The starting design was a 74-residue helical minibinder directed at a DUF6036 family nucleotidyltransferase from Bradyrhizobium, whose sequence here may represent a single domain. All structures and changes in binding came from computational assessment of predicted complexes, and none was measured.

Target sequence: MKVQTEVDKRIVFGVAPAPEDLVVSKLARLDDRDRQFVEAIHDVRPLDIELVEQRIRETDLEPAIAERAIAYIRSLAPR

Starting design: SSYDVDAIAEAIIELLLTSEEGASKEIIESFVKKIKKSNGLDKDEVEEIIQILSDFFGFSNETRKELLKSVLSS

Backbone model:
């Protein structure tokens, strides 16, 4: 099971990924499955929207992809 | 209720695998109940999600049925 193996490597390094770290890779592609993944995480562990934005900006994404990702994650904020 | 149950199950699995609390039947029950409530998942969607999670974590058929009954009863 590929997901378990990758998570196990992260746990071995002594740092568990935050929920905000789990979603960034989904935001680059952002198809319907990616959105439902992110929204399910947000339902169970509400994402720190500003932190997700920071992680997006720290990732070397194409500017248009980054803008789309930021617009999407802001749409999840309750404000 | 046209939800992608595979994406929802993957999200739950990722959270459980990275949680300091670990993956337990009680935590799985809690996560599935929250998502069901937030999204209005129907019985078939809940059953499929619990099947995927049970397969991934190796729960017995008896445990899977207990989990499903618990989630649907609330």

The binder's first helix laid Ala7, Ile8, Ala11 and Leu15 along the target surface running from Arg33 to Arg45, while its Glu10 formed a salt bridge with target Lys26 and its Thr18 reached target Pro17. The second helix leaned on target Asp43, Val44 and Arg45, and the binder's N-terminal loop met target Arg33 and Gln36.

The first variant, L15M, replaced a binder leucine that lay against target Pro19, Ile41, Val44 and Arg45. The modelled interface deteriorated sharply, and the binder could no longer be placed reliably. Since methionine is also hydrophobic, this site probably depended on the compact, branched shape of leucine.

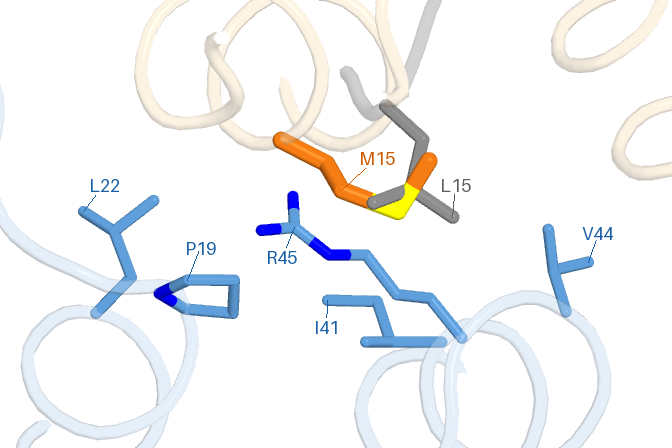
L15M beside target Pro19, Ile41, Val44 and Arg45, with the old side chain in gray, the new one in orange and target residues in blue. Dashes in these pictures mark polar contacts in a single prediction; some don't hold up in repeat predictions, and the text doesn't count them.

In E14D+E21K, binder Glu14 had rested on target Phe37, and binder Glu21 had paired with target Arg45 from a loop. The variant was expected to be a much weaker binder and had no dependable pose. Lysine may have repelled the arginine, or aspartate may have fallen short of the ring; the effects were not separated.

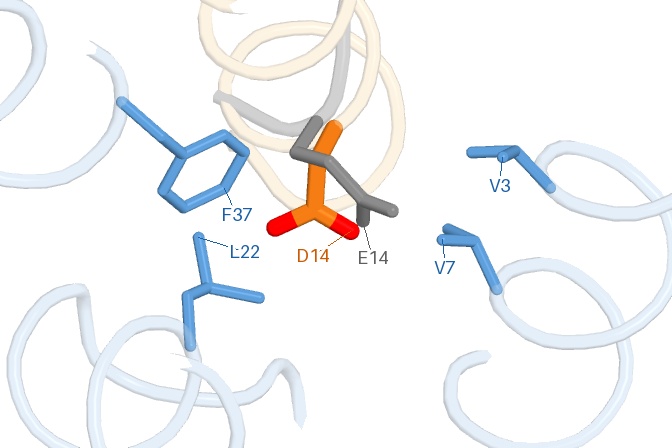
E14D, overlaid on the earlier pose, near target Val3, Val7, Leu22 and Phe37.

A11S added a hydroxyl to the first-helix alanine facing target Phe37 and Ile41. The modelled interface deteriorated greatly, leaving the binding mode uncertain. A hydroxyl buried between hydrophobic side chains would probably shed its water without finding a hydrogen-bond partner in return.

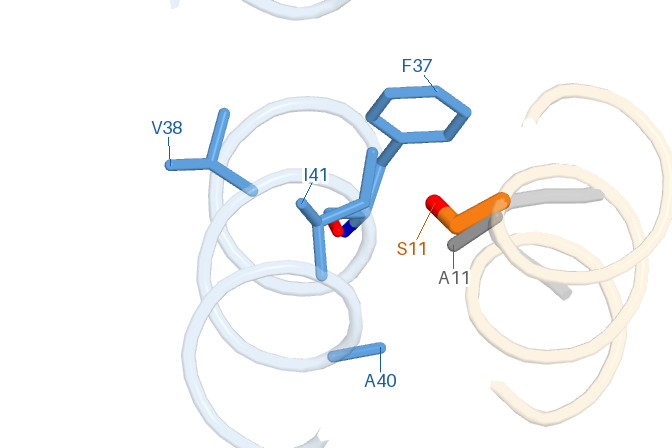
A11S, superposed on the earlier pose, beside target Phe37, Ala40 and Ile41.

E14K+L15M+L17M+F31M altered the binder's Leu15 site together with Glu14 on target Phe37, Leu17 on target Val3 and Phe31 on target Val44 and Arg45. Much weaker binding was predicted, with no well-defined complex. L15M had been damaging alone and could have sufficed, so little could be inferred about its companions.

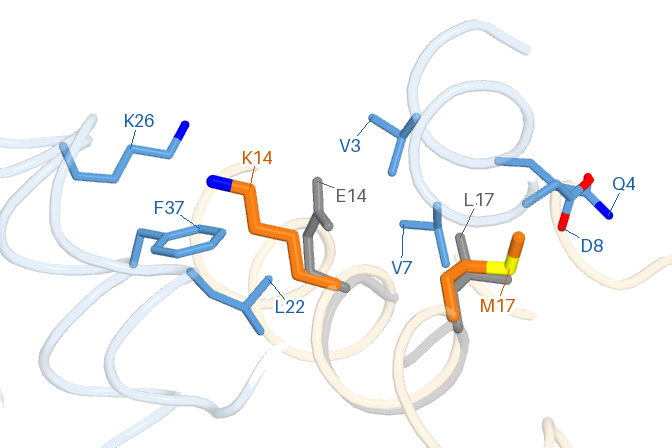
E14K and L17M, overlaid on the earlier pose, with target Val3, Val7, Lys26 and Phe37.

F31M+I35V trimmed the second helix where both old side chains met target Val44 and the phenylalanine also reached target Arg45. The modelled interface improved, and the variant became the running best. Binder Met31 stayed on target Val44 and binder Val35 met target Ala40, although binder Asp6 lost its salt bridge with target Arg33. Less bulk may have let the helix settle more comfortably, but neither replacement could be credited alone.

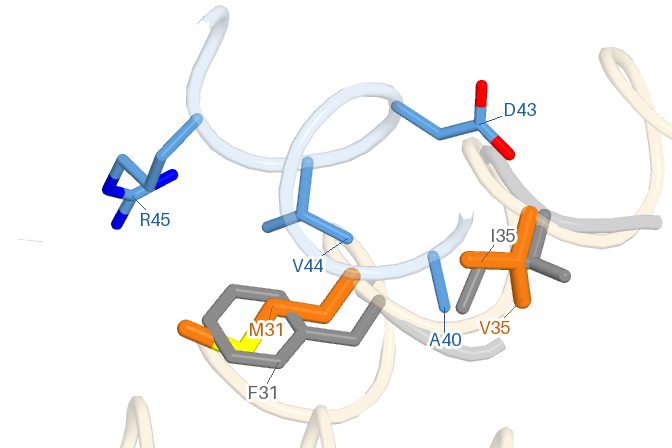
I35V and F31M facing target Ala40, Asp43, Val44 and Arg45.

D6K+I8V+A11E+E14Q changed the first helix of this design. Binder Asp6 had grazed target Arg33, Ile8 had met target Ala40, Ala11 had faced target Phe37 and Ile41, and Glu14 had touched target Phe37 while pairing with target Arg10. The modelled interface deteriorated severely, and no trustworthy placement emerged. Burying a charge where even serine had been unfavorable was a likely contributor.

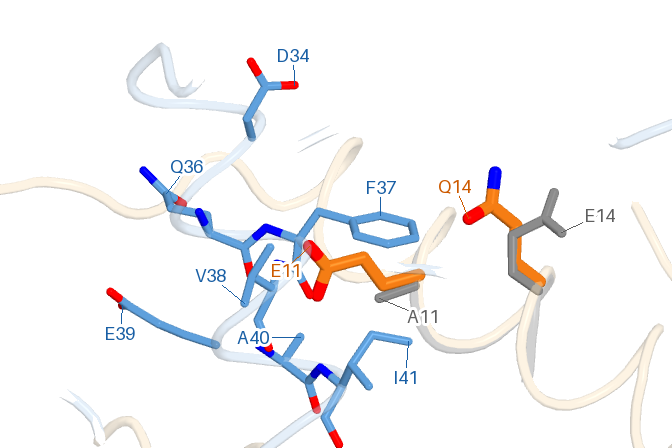
E14Q and A11E, set on the earlier pose, near target Phe37, Ala40 and Ile41.

E10M+K34R replaced the glutamate that bridged to target Lys26 and lay on target Phe37, along with a second-helix lysine close to target Arg45. The variant was expected to bind far more weakly, and its position was unresolved. It plausibly gave up a useful charge pair while leaving the repulsion near the arginine unrelieved.

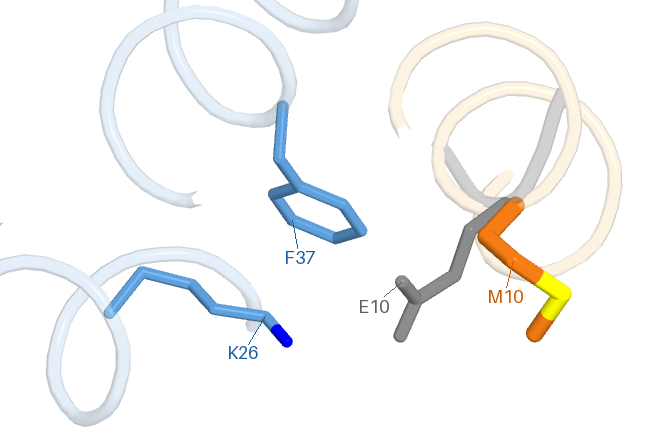
E10M, overlaid on the earlier pose, beside target Lys26 and Phe37.

In Y3F+N39V, binder Tyr3 had only brushed target Gln36, whereas binder Asn39 had hydrogen-bonded to target Asp43 from the second helix. A large deterioration of the modelled interface followed, without a reliable pose. Valine's side chain cannot make that hydrogen bond, which suggested a cause, though the tyrosine replacement could also have mattered.

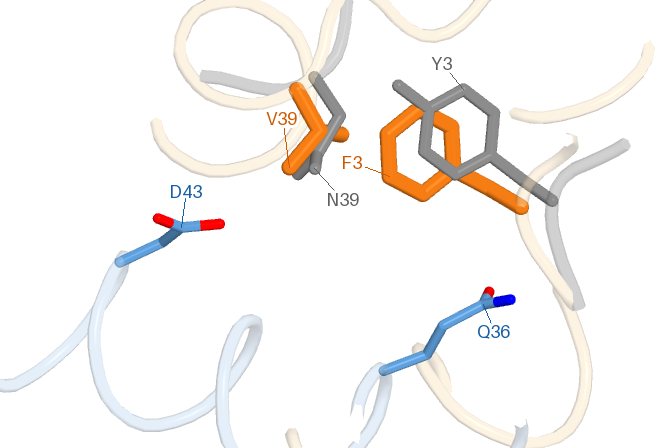
N39V and Y3F, superposed on the earlier pose, with target Gln36 and Asp43.

D4N neutralized a loop aspartate that had lain against target Arg33 in a salt bridge and made a backbone hydrogen bond to target Gln36. This variant was expected to be a stronger binder and became the running best. Binder Asn4 rested against target Gln36 in place of those interactions. The contacts did not readily explain the gain.

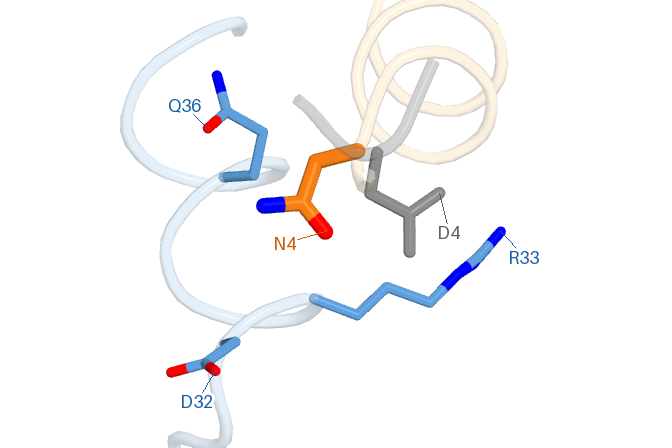
D4N near target Asp32, Arg33 and Gln36.

Y3H+T18L+K34A+N39K came next. Binder Tyr3 had no steady partner, Thr18 touched target Pro17, Lys34 sat near the like charge of target Arg45, and Asn39 hydrogen-bonded to target Asp43. The modelled interface improved, and all four replacements were carried forward.

Binder Leu18 now spanned target Pro17, Pro19 and Leu22, a nonpolar patch suited to a larger aliphatic side chain. Binder Lys39 lay across target Glu39 and Ala40 and formed salt bridges with target Glu39 and Asp43, while binder Ser38 gained a hydrogen bond to that aspartate. Binder His3 and Ala34 made only glancing contact. Wider hydrophobic coverage, complementary charge and relief of repulsion may each have helped, but their shares were unknown.

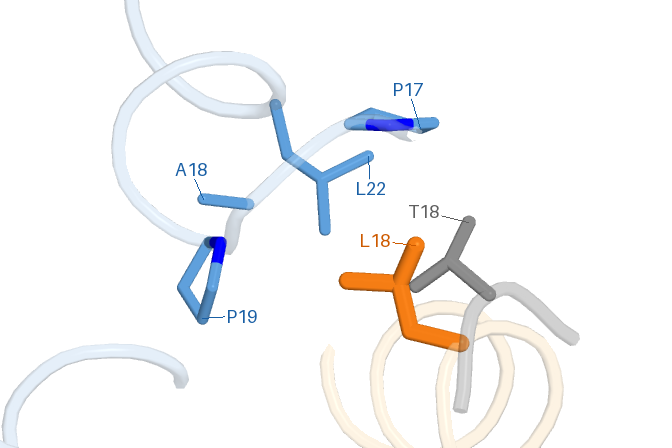
T18L against target Pro17, Ala18, Pro19 and Leu22.

K39Y exchanged the new lysine, paired with target Glu39 and Asp43, for an aromatic residue. Predicted binding became much weaker, and the complex was poorly defined. The acidic patch probably needed a positive charge, although the bulk of the ring may also have interfered.

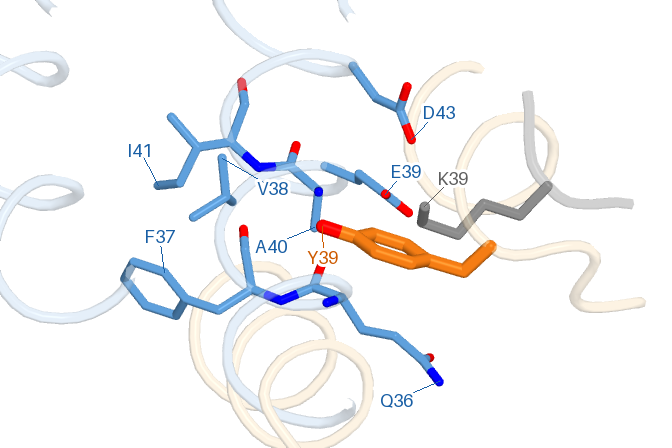
K39Y, overlaid on the earlier pose, beside target Glu39, Ala40 and Asp43.

D6G+A11E+L15Y+K39R involved binder Asp6 at the edge of target Arg33, Ala11 against target Phe37, Ala40 and Ile41, Leu15 in its largely hydrophobic site, and Lys39 on the acidic patch. The modelled interface deteriorated drastically, with no credible pose. Charge and bulk in the middle of the first helix seemed the likeliest causes, so whether arginine could stand in for lysine remained open.

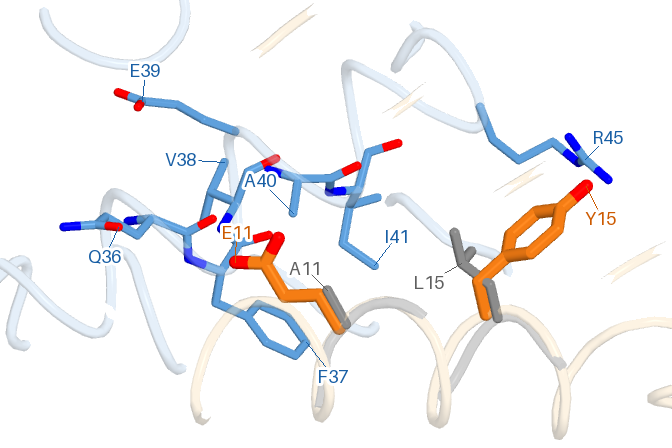
L15Y and A11E, set on the earlier pose, near target Phe37, Ala40, Ile41 and Arg45.

M31V shortened the second-helix side chain resting on target Val44. The result was expected to be a far weaker binder. Valine still reached that residue, but binder Asn4, Ala11 and Leu15 lost their packing with target Gln36, Ala40 and Arg45, respectively. With less reach than either methionine or phenylalanine, valine may have shifted the seating of the whole binder.

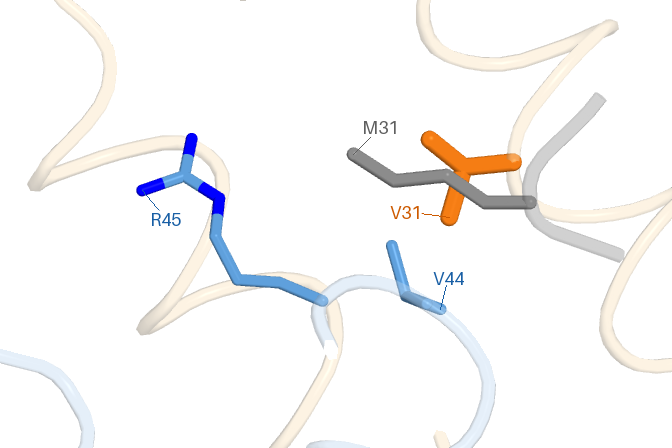
M31V beside target Val44 and Arg45.

N4E+A7M+I8W+A11I enlarged binder Asn4 on target Gln36, Ala7 on target Arg33, Gln36 and Phe37, Ile8 on target Ala40, and Ala11 on target Phe37, Ala40 and Ile41. The modelled interface deteriorated steeply, and the binder's location became uncertain. Larger side chains probably held apart helices that the alanines had allowed to approach closely.

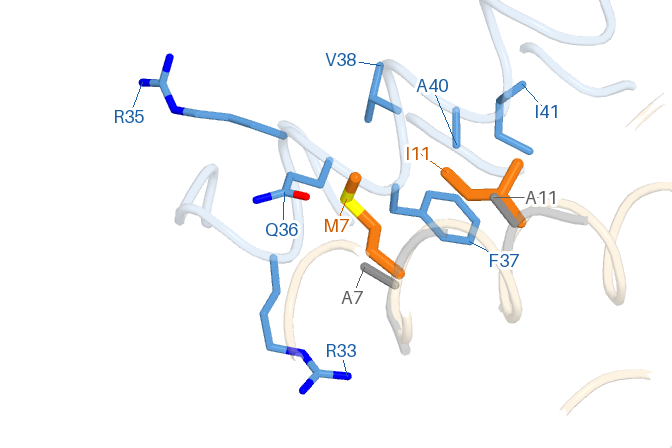
A11I and A7M, overlaid on the earlier pose, with target Arg33, Gln36, Phe37 and Ile41.

In N4Q+L18K+V35I+K39Y, binder Asn4 had met target Gln36, Leu18 had covered the target's proline patch, Val35 had skimmed target Ala40, Asp43 and Val44, and Lys39 had engaged the acidic patch. A much weaker binder was expected, and no pose was convincing. K39Y alone had already had that effect, and placing lysine on a nonpolar surface may have added to it.

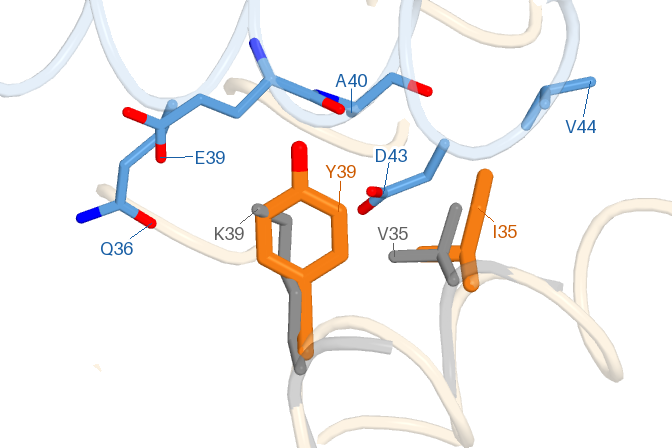
K39Y and V35I, superposed on the earlier pose, near target Glu39, Ala40, Asp43 and Val44.

H3M+K39Q replaced a loop histidine in light contact with target Gln36 and the lysine bridging target Glu39 and Asp43. The modelled interface deteriorated greatly and lacked a settled arrangement. Glutamine is flexible and polar but neutral, which strengthened the inference that the lysine's charge mattered, although H3M was not tested separately.

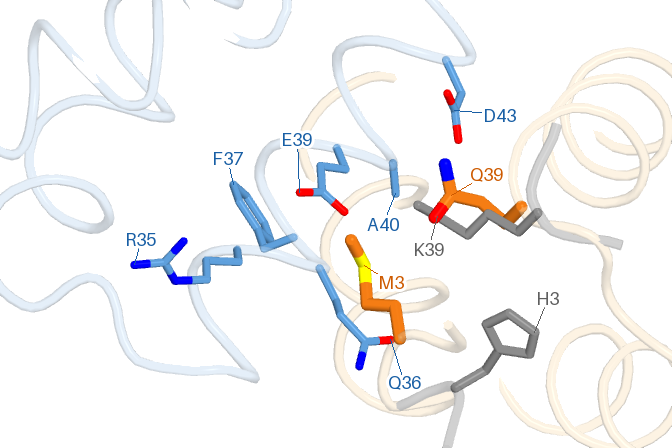
K39Q and H3M, set on the earlier pose, with target Gln36, Glu39 and Asp43.

N4D+V46I restored aspartate where binder Asn4 touched target Gln36 and made a backbone hydrogen bond to it, and altered a third-helix valine with no lasting target contact. The modelled interface was essentially unchanged in quality, and the running best was retained. Binder Asp4 kept those contacts and regained its salt bridge with target Arg33, while binder Ile46 found no steady partner. The earlier advantage of asparagine may therefore have depended on the surrounding sequence.

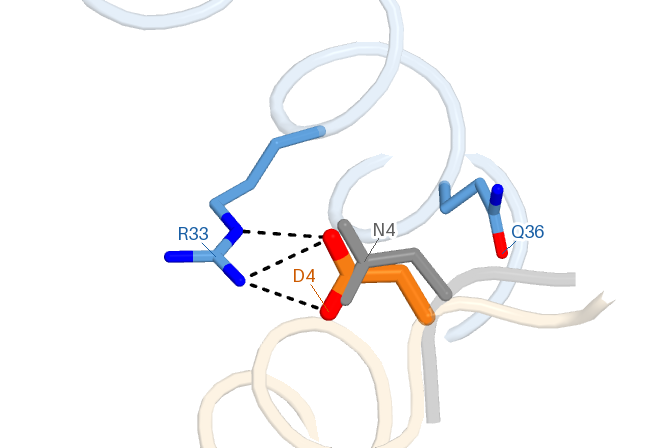
N4D beside target Arg33 and Gln36.

N4S+A11R+L15Y+L18F changed the binder's loop contact with target Gln36 and the nonpolar row of Ala11, Leu15 and Leu18, which stretched from target Phe37 to target Pro17. The variant was expected to bind much more weakly and could not be positioned with confidence. Arginine and the aromatic rings probably overfilled a closely fitted surface.

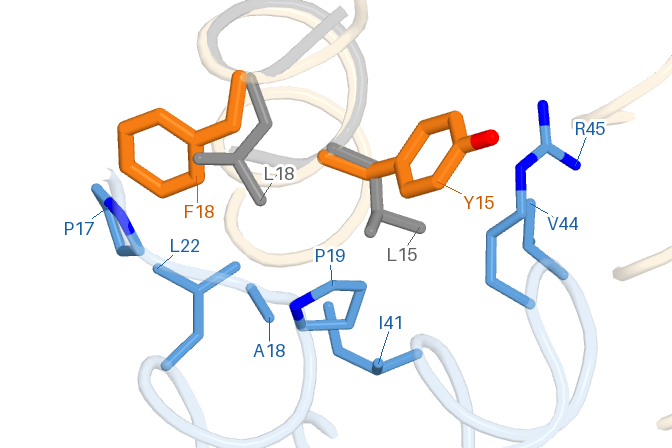
L18F and L15Y, overlaid on the earlier pose, near target Pro17, Pro19, Leu22, Ile41 and Val44.

I8N+L18V made the side chain on target Ala40 polar and shortened the one on target Pro17, Pro19 and Leu22. The modelled interface deteriorated sharply. Binder Asn8 only grazed target Gln36 and Ala40, and binder Val18 no longer reached target Pro19. Binder Lys39 also lost its salt bridge with target Asp43 and gained a hydrogen bond to the backbone of target Gln36. Reduced hydrophobic contact at either replaced position could have loosened the fit.

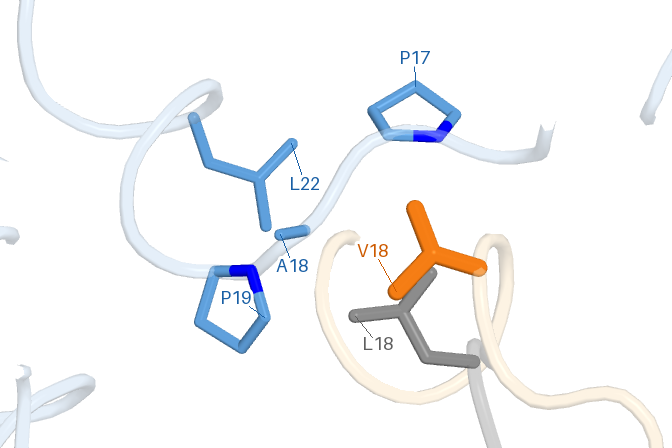
L18V against target Pro17, Ala18, Pro19 and Leu22.

The best design overall carried Y3H+D4N+T18L+F31M+K34A+I35V+N39K. Its interface was predicted with confidence, and it was expected to be a far stronger binder than the starting design.

Final design: SSHNVDAIAEAIIELLLLSEEGASKEIIESMVKAVKKSKGLDKDEVEEIIQILSDFFGFSNETRKELLKSVLSS

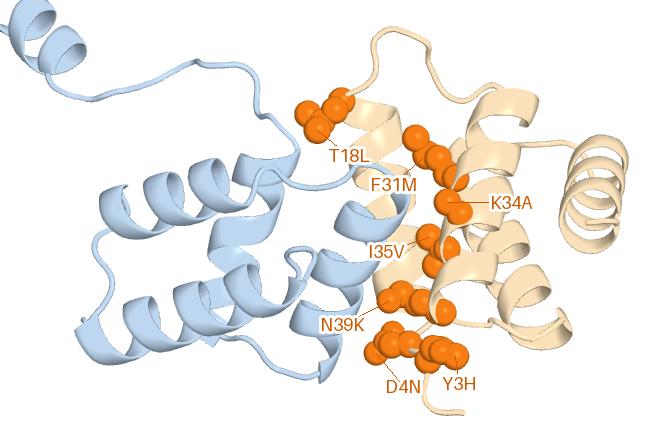
The whole final complex, with the target in pale blue, the binder in pale orange and side chains that differ from the start as orange spheres.

The predictions favored a closely fitted, nonpolar face on the binder's first helix. Single replacements supported a small alanine at position 11, against target Phe37 and Ile41, and leucine at position 15, between target Pro19, Ile41 and Val44. Combined variants suggested, less directly, keeping binder Ala7 small and Ile8 hydrophobic, extending Leu18 over the target's prolines, and retaining Glu10 opposite target Lys26.

On the second helix, the predictions favored methionine over the shorter valine at position 31, against target Val44, and a positive lysine at position 39, between target Glu39 and Asp43. Binder Ser38 also bonded to that aspartate, and a neutral residue at position 34 may have helped by avoiding repulsion from target Arg45. Binder position 4 accepted either asparagine or aspartate. The changes to avoid, as modelled, were polarity or added bulk in the middle of the first helix's nonpolar face, shorter side chains on the outer hydrophobic patches, and loss of the positive charge facing the target's acidic patch.